# Side-chain recognition on a helical face of glutamyl-tRNA amidotransferase

The target was a bacterial protein annotated as glutamyl-tRNA amidotransferase, possibly a single domain of it. Its binding site was a mostly helical surface on which arginines and glutamates lay among exposed aromatic and aliphatic side chains.

Target sequence: MKAAMKGGDRPTVSALRLLLSAVHYEEIKQRGELSADEILRTIATLCKQRQEAIEYFSKGGRADLLRQEEAELAALRRFLPEALGEEEVRALIRGSIEEVGAKGLQDLGSVMKRLMPKVAGRSEGKRVSELVKEMLRGA

The starting design was a 64-residue minibinder: MTIRERFERRKAEAKREFSPEELGDSADIIAMAFEDGLLDSEEEAELIAEQYNRRLEVLRLKKQ

Backbone model:
Amino acid sequence: MKAAMKGGDRPTVSALRLLLSAVHYEEIKQRGELSADEILRTIATLCKQRQEAIEYFSKGGRADLLRQEEAELAALRRFLPEALGEEEVRALIRGSIEEVGAKGLQDLGSVMKRLMPKVAGRSEGKRVSELVKEMLRGA
Amino acid sequence: MTIRERFERRKAEAKREFSPEELGDSADIIAMAFEDGLLDSEEEAELIAEQYNRRLEVLRLKKQ
């Protein structure tokens, strides 16, 4: 930052180029532009790969490589939308419950399958799952 | 040896070290950044090549 590096924010440049390549790759595979949801899923996949690398490099004592992956992960997360507010999540859950015709906890899997694409990258999956369980119990 | 030449050598070595299943799409995605001529500088090429090397290192650690 203080040293005016060429390109300035090198982790952001690296993450952006990777993201653009990943989007292009997927567009070629499906022969068409990615939707906003598909782009969000692509970003989430790249983040997961960075998290995996962080785990392995941390265990292996590779602090140099760990720092690079951490910086790139942070850069990718900035392209995710703002987290959904609780009321927004609850509305999406209600919609998915209605779409599936869910009546209780036995339907949790079906609800999550319909819901998860709608919240990908905008809410934490564990918290969404707990909220769905809560709402199915109180229905 | 240019950054691209080093990258292509490393890619060829990786294909001998890992099966296509182990490599997955991640190697092809990174390689695509070199293919489009969209890299604006040698620094960008170096950053992408370093990403590839880090990915391979993760794969090696997973095999242990």

All structures and binding outcomes described here were computed, and none was tested by experiment.

The binder's second helix lay against target Ser21, His24 and Tyr25, while its third ran from target Arg17 and Ser14 to Tyr56 and Phe57. At each step, a script made one or more substitutions in the running best binder, and these were carried forward only if the prediction improved.

## Along target Tyr25, Arg17 and Glu69

The first step, p.Ile29Ala, shortened a side chain in the second helix that had rested against target Ser21, Ala22 and Tyr25. Predicted binding was essentially unchanged, and the starting design remained the running best. Alanine reached only Tyr25, but binder Ile30 and Leu38 made new contacts with target Leu18 and His24, respectively, which may have compensated.

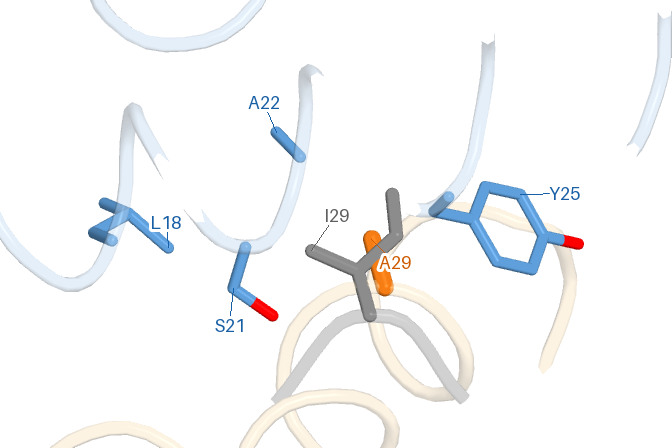
The p.Ile29Ala site, with the old side chain in gray, the new in orange, and target Leu18, Ser21, Ala22 and Tyr25 in blue. Dashes in these pictures mark polar contacts in a single prediction; the discussion ignores those that don't recur across predictions.

The next step combined p.Ser26Gln in the second helix with p.Glu44Asp and p.Ala49Leu in the third. Ser26 had grazed target Gln49, Glu44 had touched target Val13 and paired with Arg17, and Ala49 had no stable partner. This was a better predicted binder and became the running best. Gln26 lay against target Gln49, Asp44 kept the salt bridge, and Leu49 stayed out of contact. Binder Asp25 lost both an unfavorable approach to target Glu26 and a salt bridge to Lys29. No single substitution could be credited.

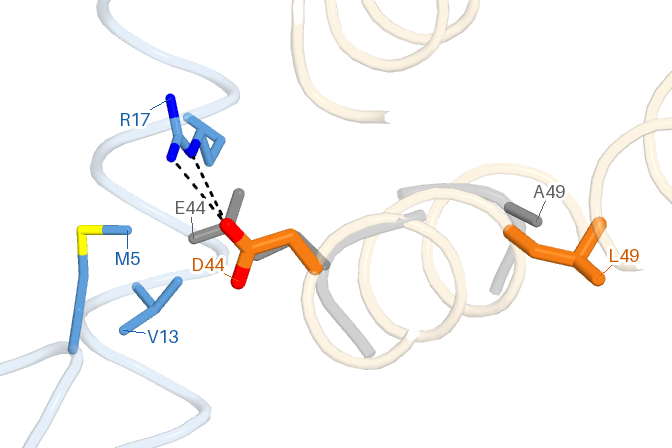
The substitutions p.Glu44Asp and p.Ala49Leu, with target Met5, Val13 and Arg17.

In the third helix, p.Arg54Tyr replaced an arginine that lay across target Phe57 and Leu65, hydrogen-bonded to Gln68 and formed salt bridges with Glu69 and Glu72. The variant was a poorer predicted binder. Tyrosine retained only the Leu65 contact, probably because a rigid, neutral ring could not reproduce arginine's reach and charge.

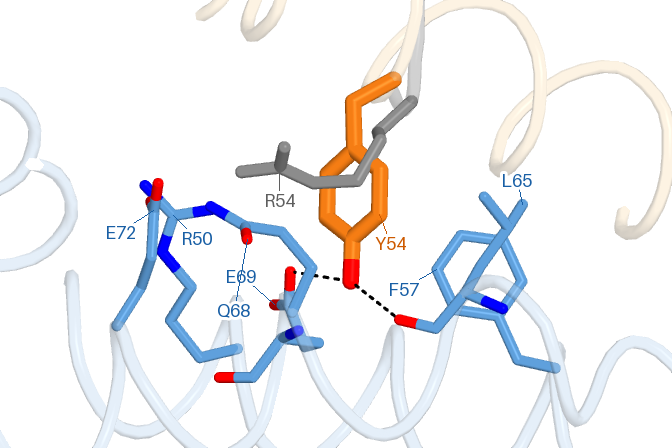
The p.Arg54Tyr site among target Arg50, Phe57, Leu65, Gln68, Glu69 and Glu72.

With p.Ile48Phe, a ring replaced a third-helix side chain that touched target Arg17. The result was a comparable predicted binder, and Ile48 stayed. Phenylalanine also reached target Leu18 and Ser21, but hydrogen bonds from the binder's second helix to target Tyr25 and Ser21 disappeared, perhaps cancelling the gain.

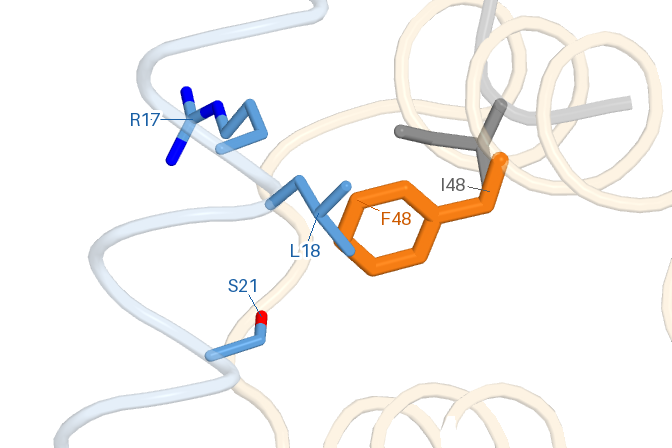
The p.Ile48Phe site beside target Arg17, Leu18 and Ser21.

## Target Ser14 and the surrounding surface

One step joined p.Ala33Leu, p.Gln51Trp and p.Arg54Trp. The backbone of Ala33 had hydrogen-bonded to target Ser21. Gln51, in the third helix, had bonded to both the side chain and backbone of target Ser14 and touched Leu18, while Arg54 had engaged the target's glutamate pair. A far poorer predicted binder resulted, for which no reliable placement emerged. Added bulk and lost polar bonds were plausible causes, but the three effects could not be separated.

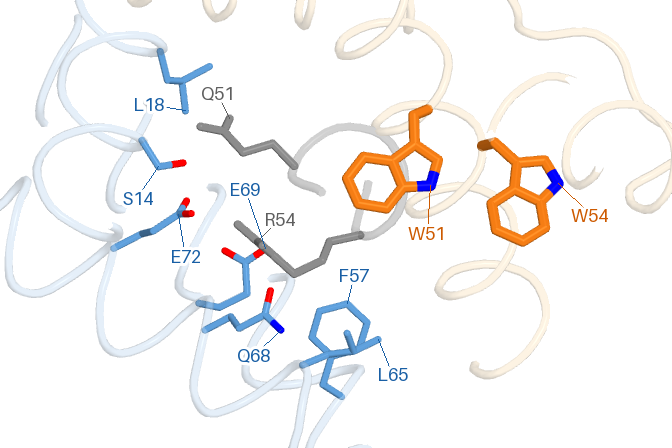
The substitutions p.Arg54Trp and p.Gln51Trp laid onto the earlier pose, with target Ser14, Leu18, Phe57, Glu69 and Glu72.

Another combined p.Asp28Phe, p.Leu47Phe and p.Gln51Leu. Asp28 had brushed target Tyr25, Leu47 in the third helix had nestled against target Arg10, Val13 and Ser14, and Gln51 had held target Ser14. The design was a much poorer predicted binder. It sat differently on the target, with none of the new residues in steady contact. Crowding at position 47 or the loss of glutamine's hydrogen bonds may have contributed.

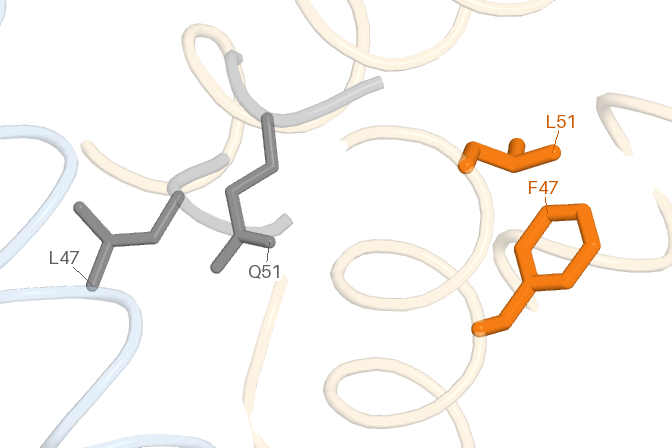
The substitutions p.Gln51Leu and p.Leu47Phe, with the old binder laid onto the new pose.

The substitution p.Leu23Met altered a loop residue that had no lasting contact with the target. It gave a better predicted binder, which became the running best. Methionine made no steady contact either, but nearby binder Asp25 regained its salt bridge to target Lys29, Gln26 hydrogen-bonded to target Gln49, and Asp28 settled against target Tyr25. The loop may have acted indirectly, by adjusting how the second helix was seated.

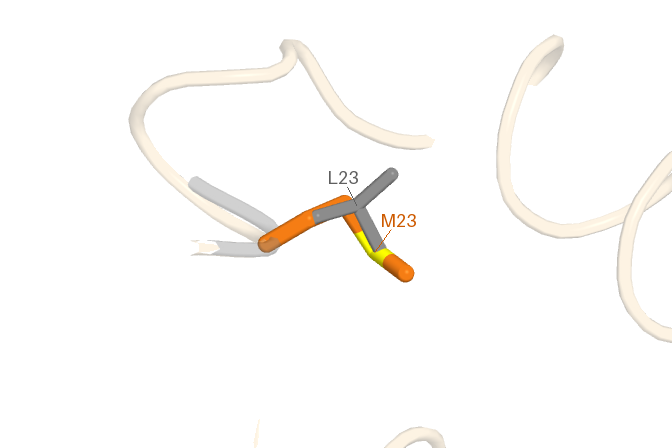
The p.Leu23Met site in the binder.

Next, p.Asp44Tyr removed a carboxylate that had paired with target Arg17. The variant proved a far poorer predicted binder. Tyrosine found no stable partner, the binder shifted, and its Asp25 lost hold of target Tyr25 and Lys29. Since both glutamate and aspartate had formed the salt bridge, a negative charge at position 44 probably helped to keep the helices in register with the target.

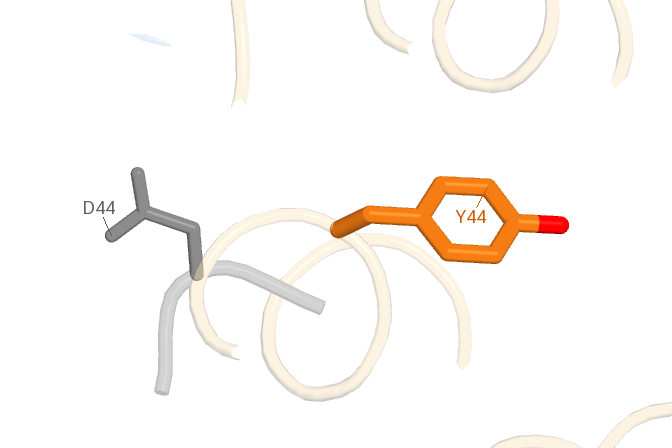
The p.Asp44Tyr site, with the old binder laid onto the new pose.

## The rings of target His24 and Tyr25

In the second helix, p.Met32Ser shortened a side chain that had lain across target His24 and Tyr25. This made a poorer predicted binder. Serine hydrogen-bonded to target Ser21, and binder Asp36 engaged target His24, but these new interactions apparently did not repay the loss of methionine's nonpolar cover over the two rings.

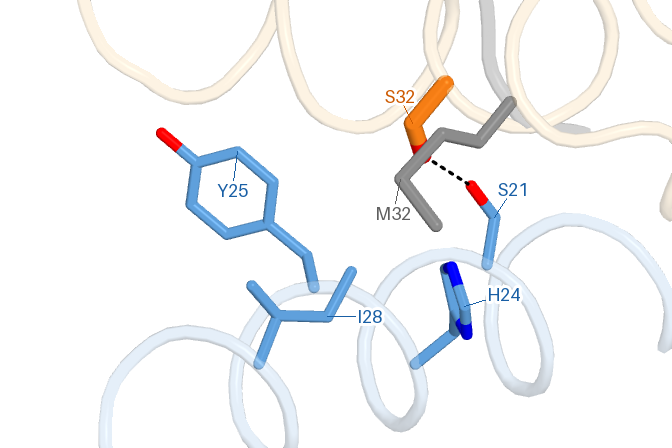
The p.Met32Ser site with target Ser21, His24, Tyr25 and Ile28.

One turn away, p.Asp28Phe was tried alone, at a residue that now leaned on target Tyr25. The design was neither a better nor a poorer predicted binder, and Asp28 stayed. Phenylalanine touched the same tyrosine while binder Met32 lost contact with it, suggesting an even exchange. This tolerance pointed toward positions 47 and 51 as the source of the earlier loss in the combination containing p.Asp28Phe.

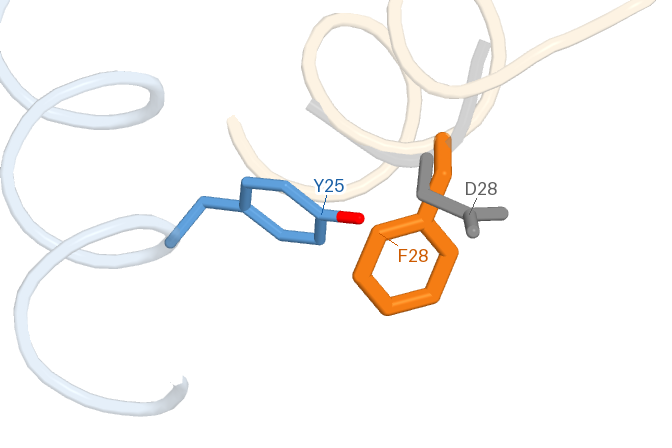
The p.Asp28Phe site beside target Tyr25.

Farther along that helix, p.Asp36Ala replaced a residue in only glancing contact with target Arg17. Predicted binding stayed about level, so the substitution was not kept. Alanine merely skimmed target His24, and contacts elsewhere were both gained and lost. Neither side chain seemed to contribute much directly.

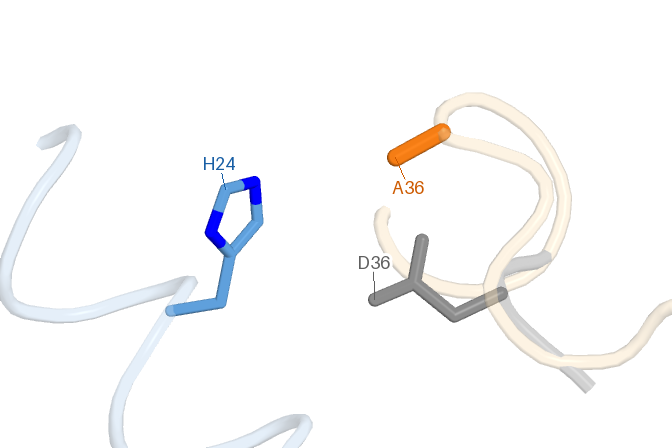
The p.Asp36Ala site and target His24, with the old binder laid onto the new pose.

## Target Phe57 and the neighboring glutamates

The substitution p.Val58Met lengthened a third-helix residue seated on target Ala53 and Phe57. An equivalent predicted binder resulted, and valine was retained. Methionine also reached target Tyr56, and binder Glu43 paired with target Arg10. The patch appeared to have room for a longer nonpolar chain without rewarding it.

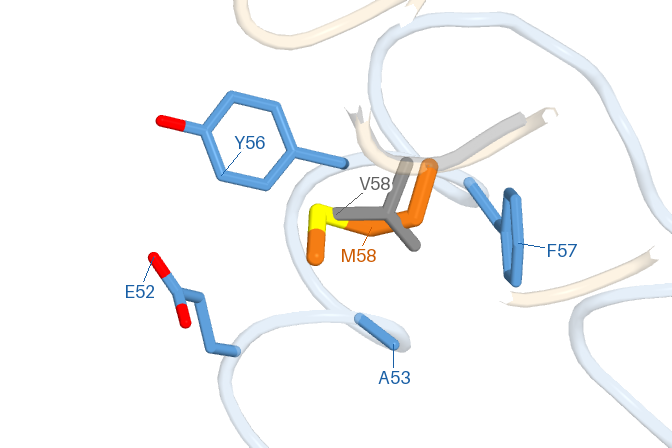
The p.Val58Met site with target Glu52, Ala53, Tyr56 and Phe57.

The following step brought together p.Asp44Lys, p.Arg54Val and p.Val58Trp. Asp44 had paired with target Arg17, Arg54 with target Glu69 and Glu72, and Val58 had touched target Ala53 and Phe57. This was a far poorer predicted binder, and its position on the target could not be modeled with confidence. Placing lysine opposite an arginine while removing the glutamates' partner probably spoiled the charge match at two sites, although tryptophan's bulk could also have mattered.

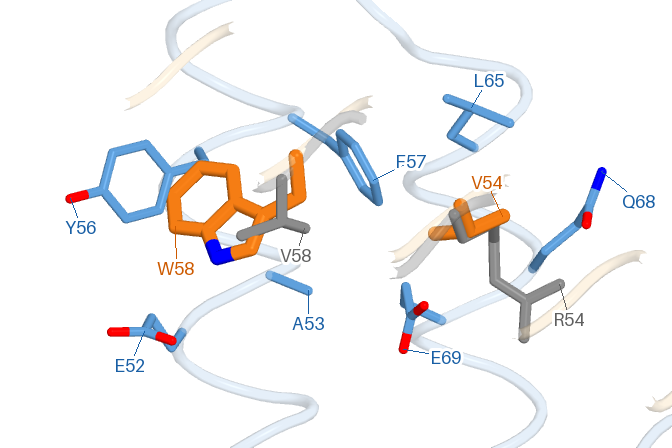
The substitutions p.Arg54Val and p.Val58Trp laid onto the earlier pose, with target Ala53, Tyr56, Phe57, Leu65 and Glu69.

With p.Gln51Asn, the side chain that bonded to target Ser14 and touched Leu18 and Glu72 lost one methylene group. The variant was a similar predicted binder and was not adopted. Asparagine gave up the Ser14 bonds and only grazed target Leu18, Arg50 and Glu72. Those bonds thus seemed dispensable when a small amide remained, though a new salt bridge between binder Glu43 and target Arg10 may have offset their loss.

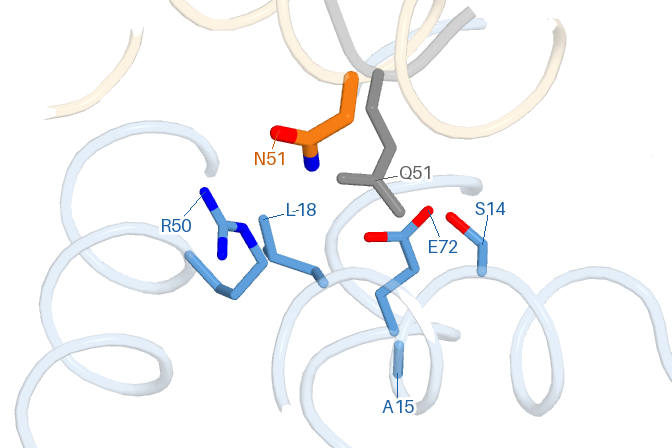
The p.Gln51Asn site with target Ser14, Ala15, Leu18, Arg50 and Glu72.

Then p.Gln51Asn was combined with p.Met32Leu and p.Val58Ala, altering residues that had touched target Ser14, Tyr25 and Phe57, respectively. Together they yielded a poorer predicted binder. Asn51 bonded to target Ser14 and Glu72, Leu32 covered target His24, Tyr25 and Ile28, and Ala58 kept valine's partners. However, binder Asp40 and Asp44 no longer packed against target Arg17, nor binder Arg54 against target Phe57. As asparagine alone had been tolerated, the cost probably came from the other substitutions or from the combination.

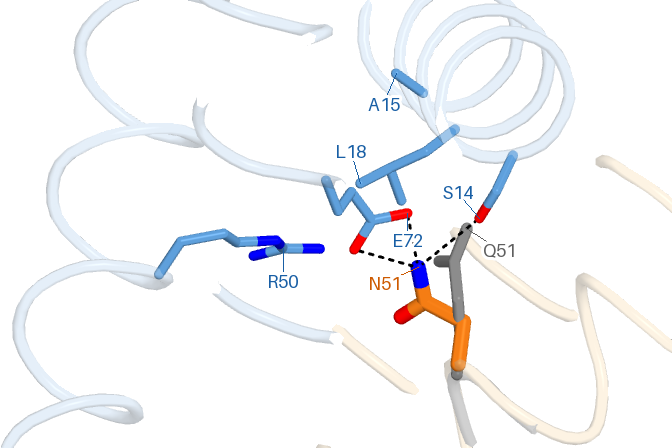
The p.Gln51Asn site in the combined variant, with target Ser14, Ala15, Leu18, Arg50 and Glu72.

In p.Arg54Leu, an aliphatic side chain replaced the arginine that bonded to target Gln68, Glu69 and Glu72. The outcome was a poorer predicted binder. Leucine preserved the packing against target Phe57, Leu65, Gln68 and Glu69 but formed no hydrogen bond or salt bridge. Taken with the tyrosine variant, this suggested that packing alone could not replace arginine's charged tip.

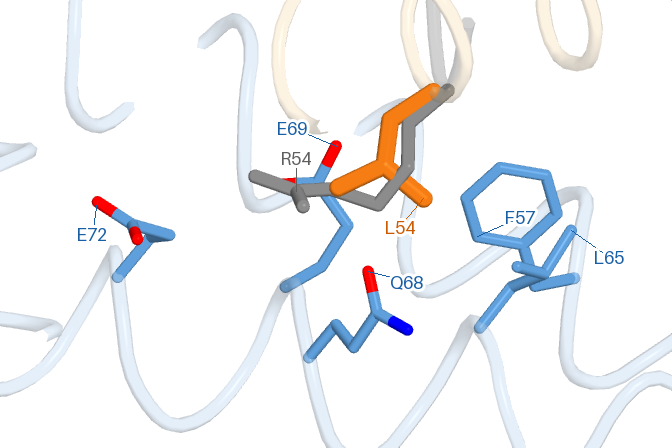
The p.Arg54Leu site among target Phe57, Leu65, Gln68, Glu69 and Glu72.

A further step combined p.Gln26Tyr, p.Val58Leu and p.Leu61Met. Gln26 had hydrogen-bonded to target Gln49, while Val58 and Leu61 in the third helix had together covered target Ala53, Tyr56 and Phe57. The design emerged as a much poorer predicted binder. Leu58 and Met61 still covered that patch, but Tyr26 lay against target Leu18, and the backbones of binder Ile29 and Ala33 lost their bonds to target Ser21. Tyrosine may have unseated the second helix, although it was never tested alone.

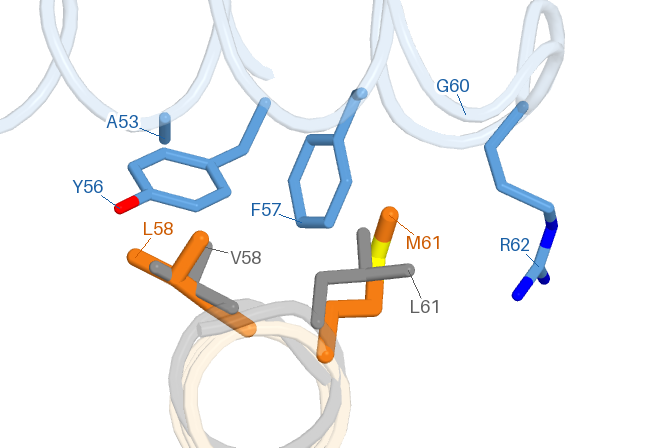
The substitutions p.Val58Leu and p.Leu61Met, with target Ala53, Tyr56, Phe57, Gly60 and Arg62.

## The flank of target Arg17

The substitution p.Gly37Ala added a methyl group to a second-helix residue that had scarcely reached target Arg17. The variant was a better predicted binder and became the running best. Alanine rested against that arginine, and binder Gln26 gained a hydrogen bond to target Arg50. Closer packing and alanine's greater helix propensity were both plausible reasons.

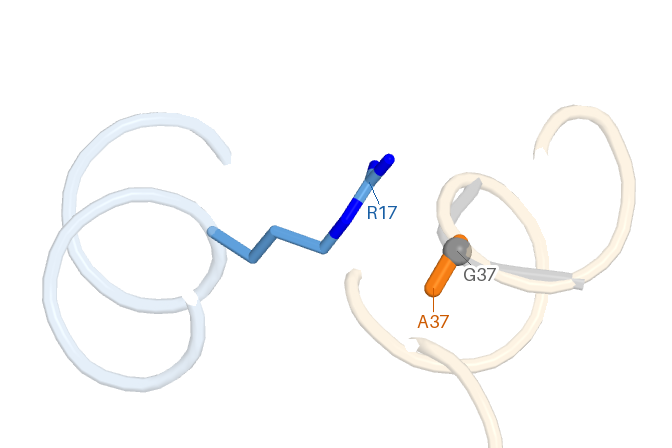
The p.Gly37Ala site beside target Arg17.

## The interface as a whole

The best design overall carried p.Leu23Met, p.Ser26Gln, p.Gly37Ala, p.Glu44Asp and p.Ala49Leu. It was a far better predicted binder than the starting design, and its interface was modeled with confidence.

Final sequence: MTIRERFERRKAEAKREFSPEEMGDQADIIAMAFEDALLDSEEDAELILEQYNRRLEVLRLKKQ

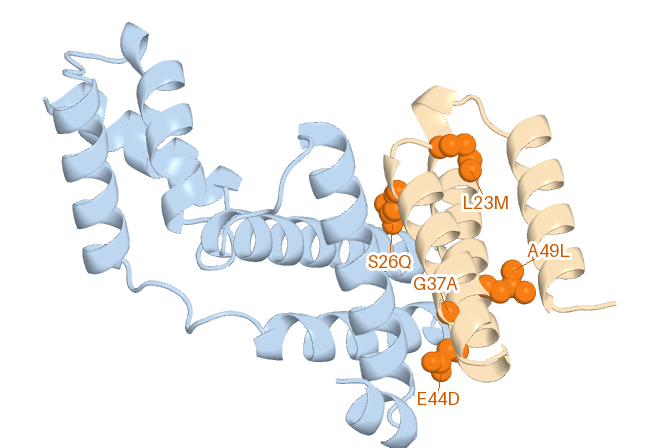
The final complex, with the target in pale blue, the binder in pale orange and the side chains that differ from the start as orange spheres.

The predictions favored complementary charges at two sites. Target Arg17 was met by the binder's acidic Asp40 and Asp44, with Ala37 and Ile48 alongside, while target Glu69 and Glu72 were best served by arginine at binder position 54. Between these sites, the favored binder kept Leu47 against target Arg10 and Val13, and an amide at position 51 near target Ser14.

They also favored nonpolar cover for the target's rings, with binder Met32 over His24 and Tyr25, and binder Val58 and Leu61 over Tyr56 and Phe57. The preferred second helix kept its backbone bonds to target Ser21 and carried glutamine at position 26, with methionine at position 23 in the preceding loop.

Larger side chains at binder positions 28, 48 and 58 brought no predicted gain on their own. The changes to avoid were removing the charge at 44 or 54, shrinking 32 to a small polar residue, and introducing several bulky side chains into the interface at once.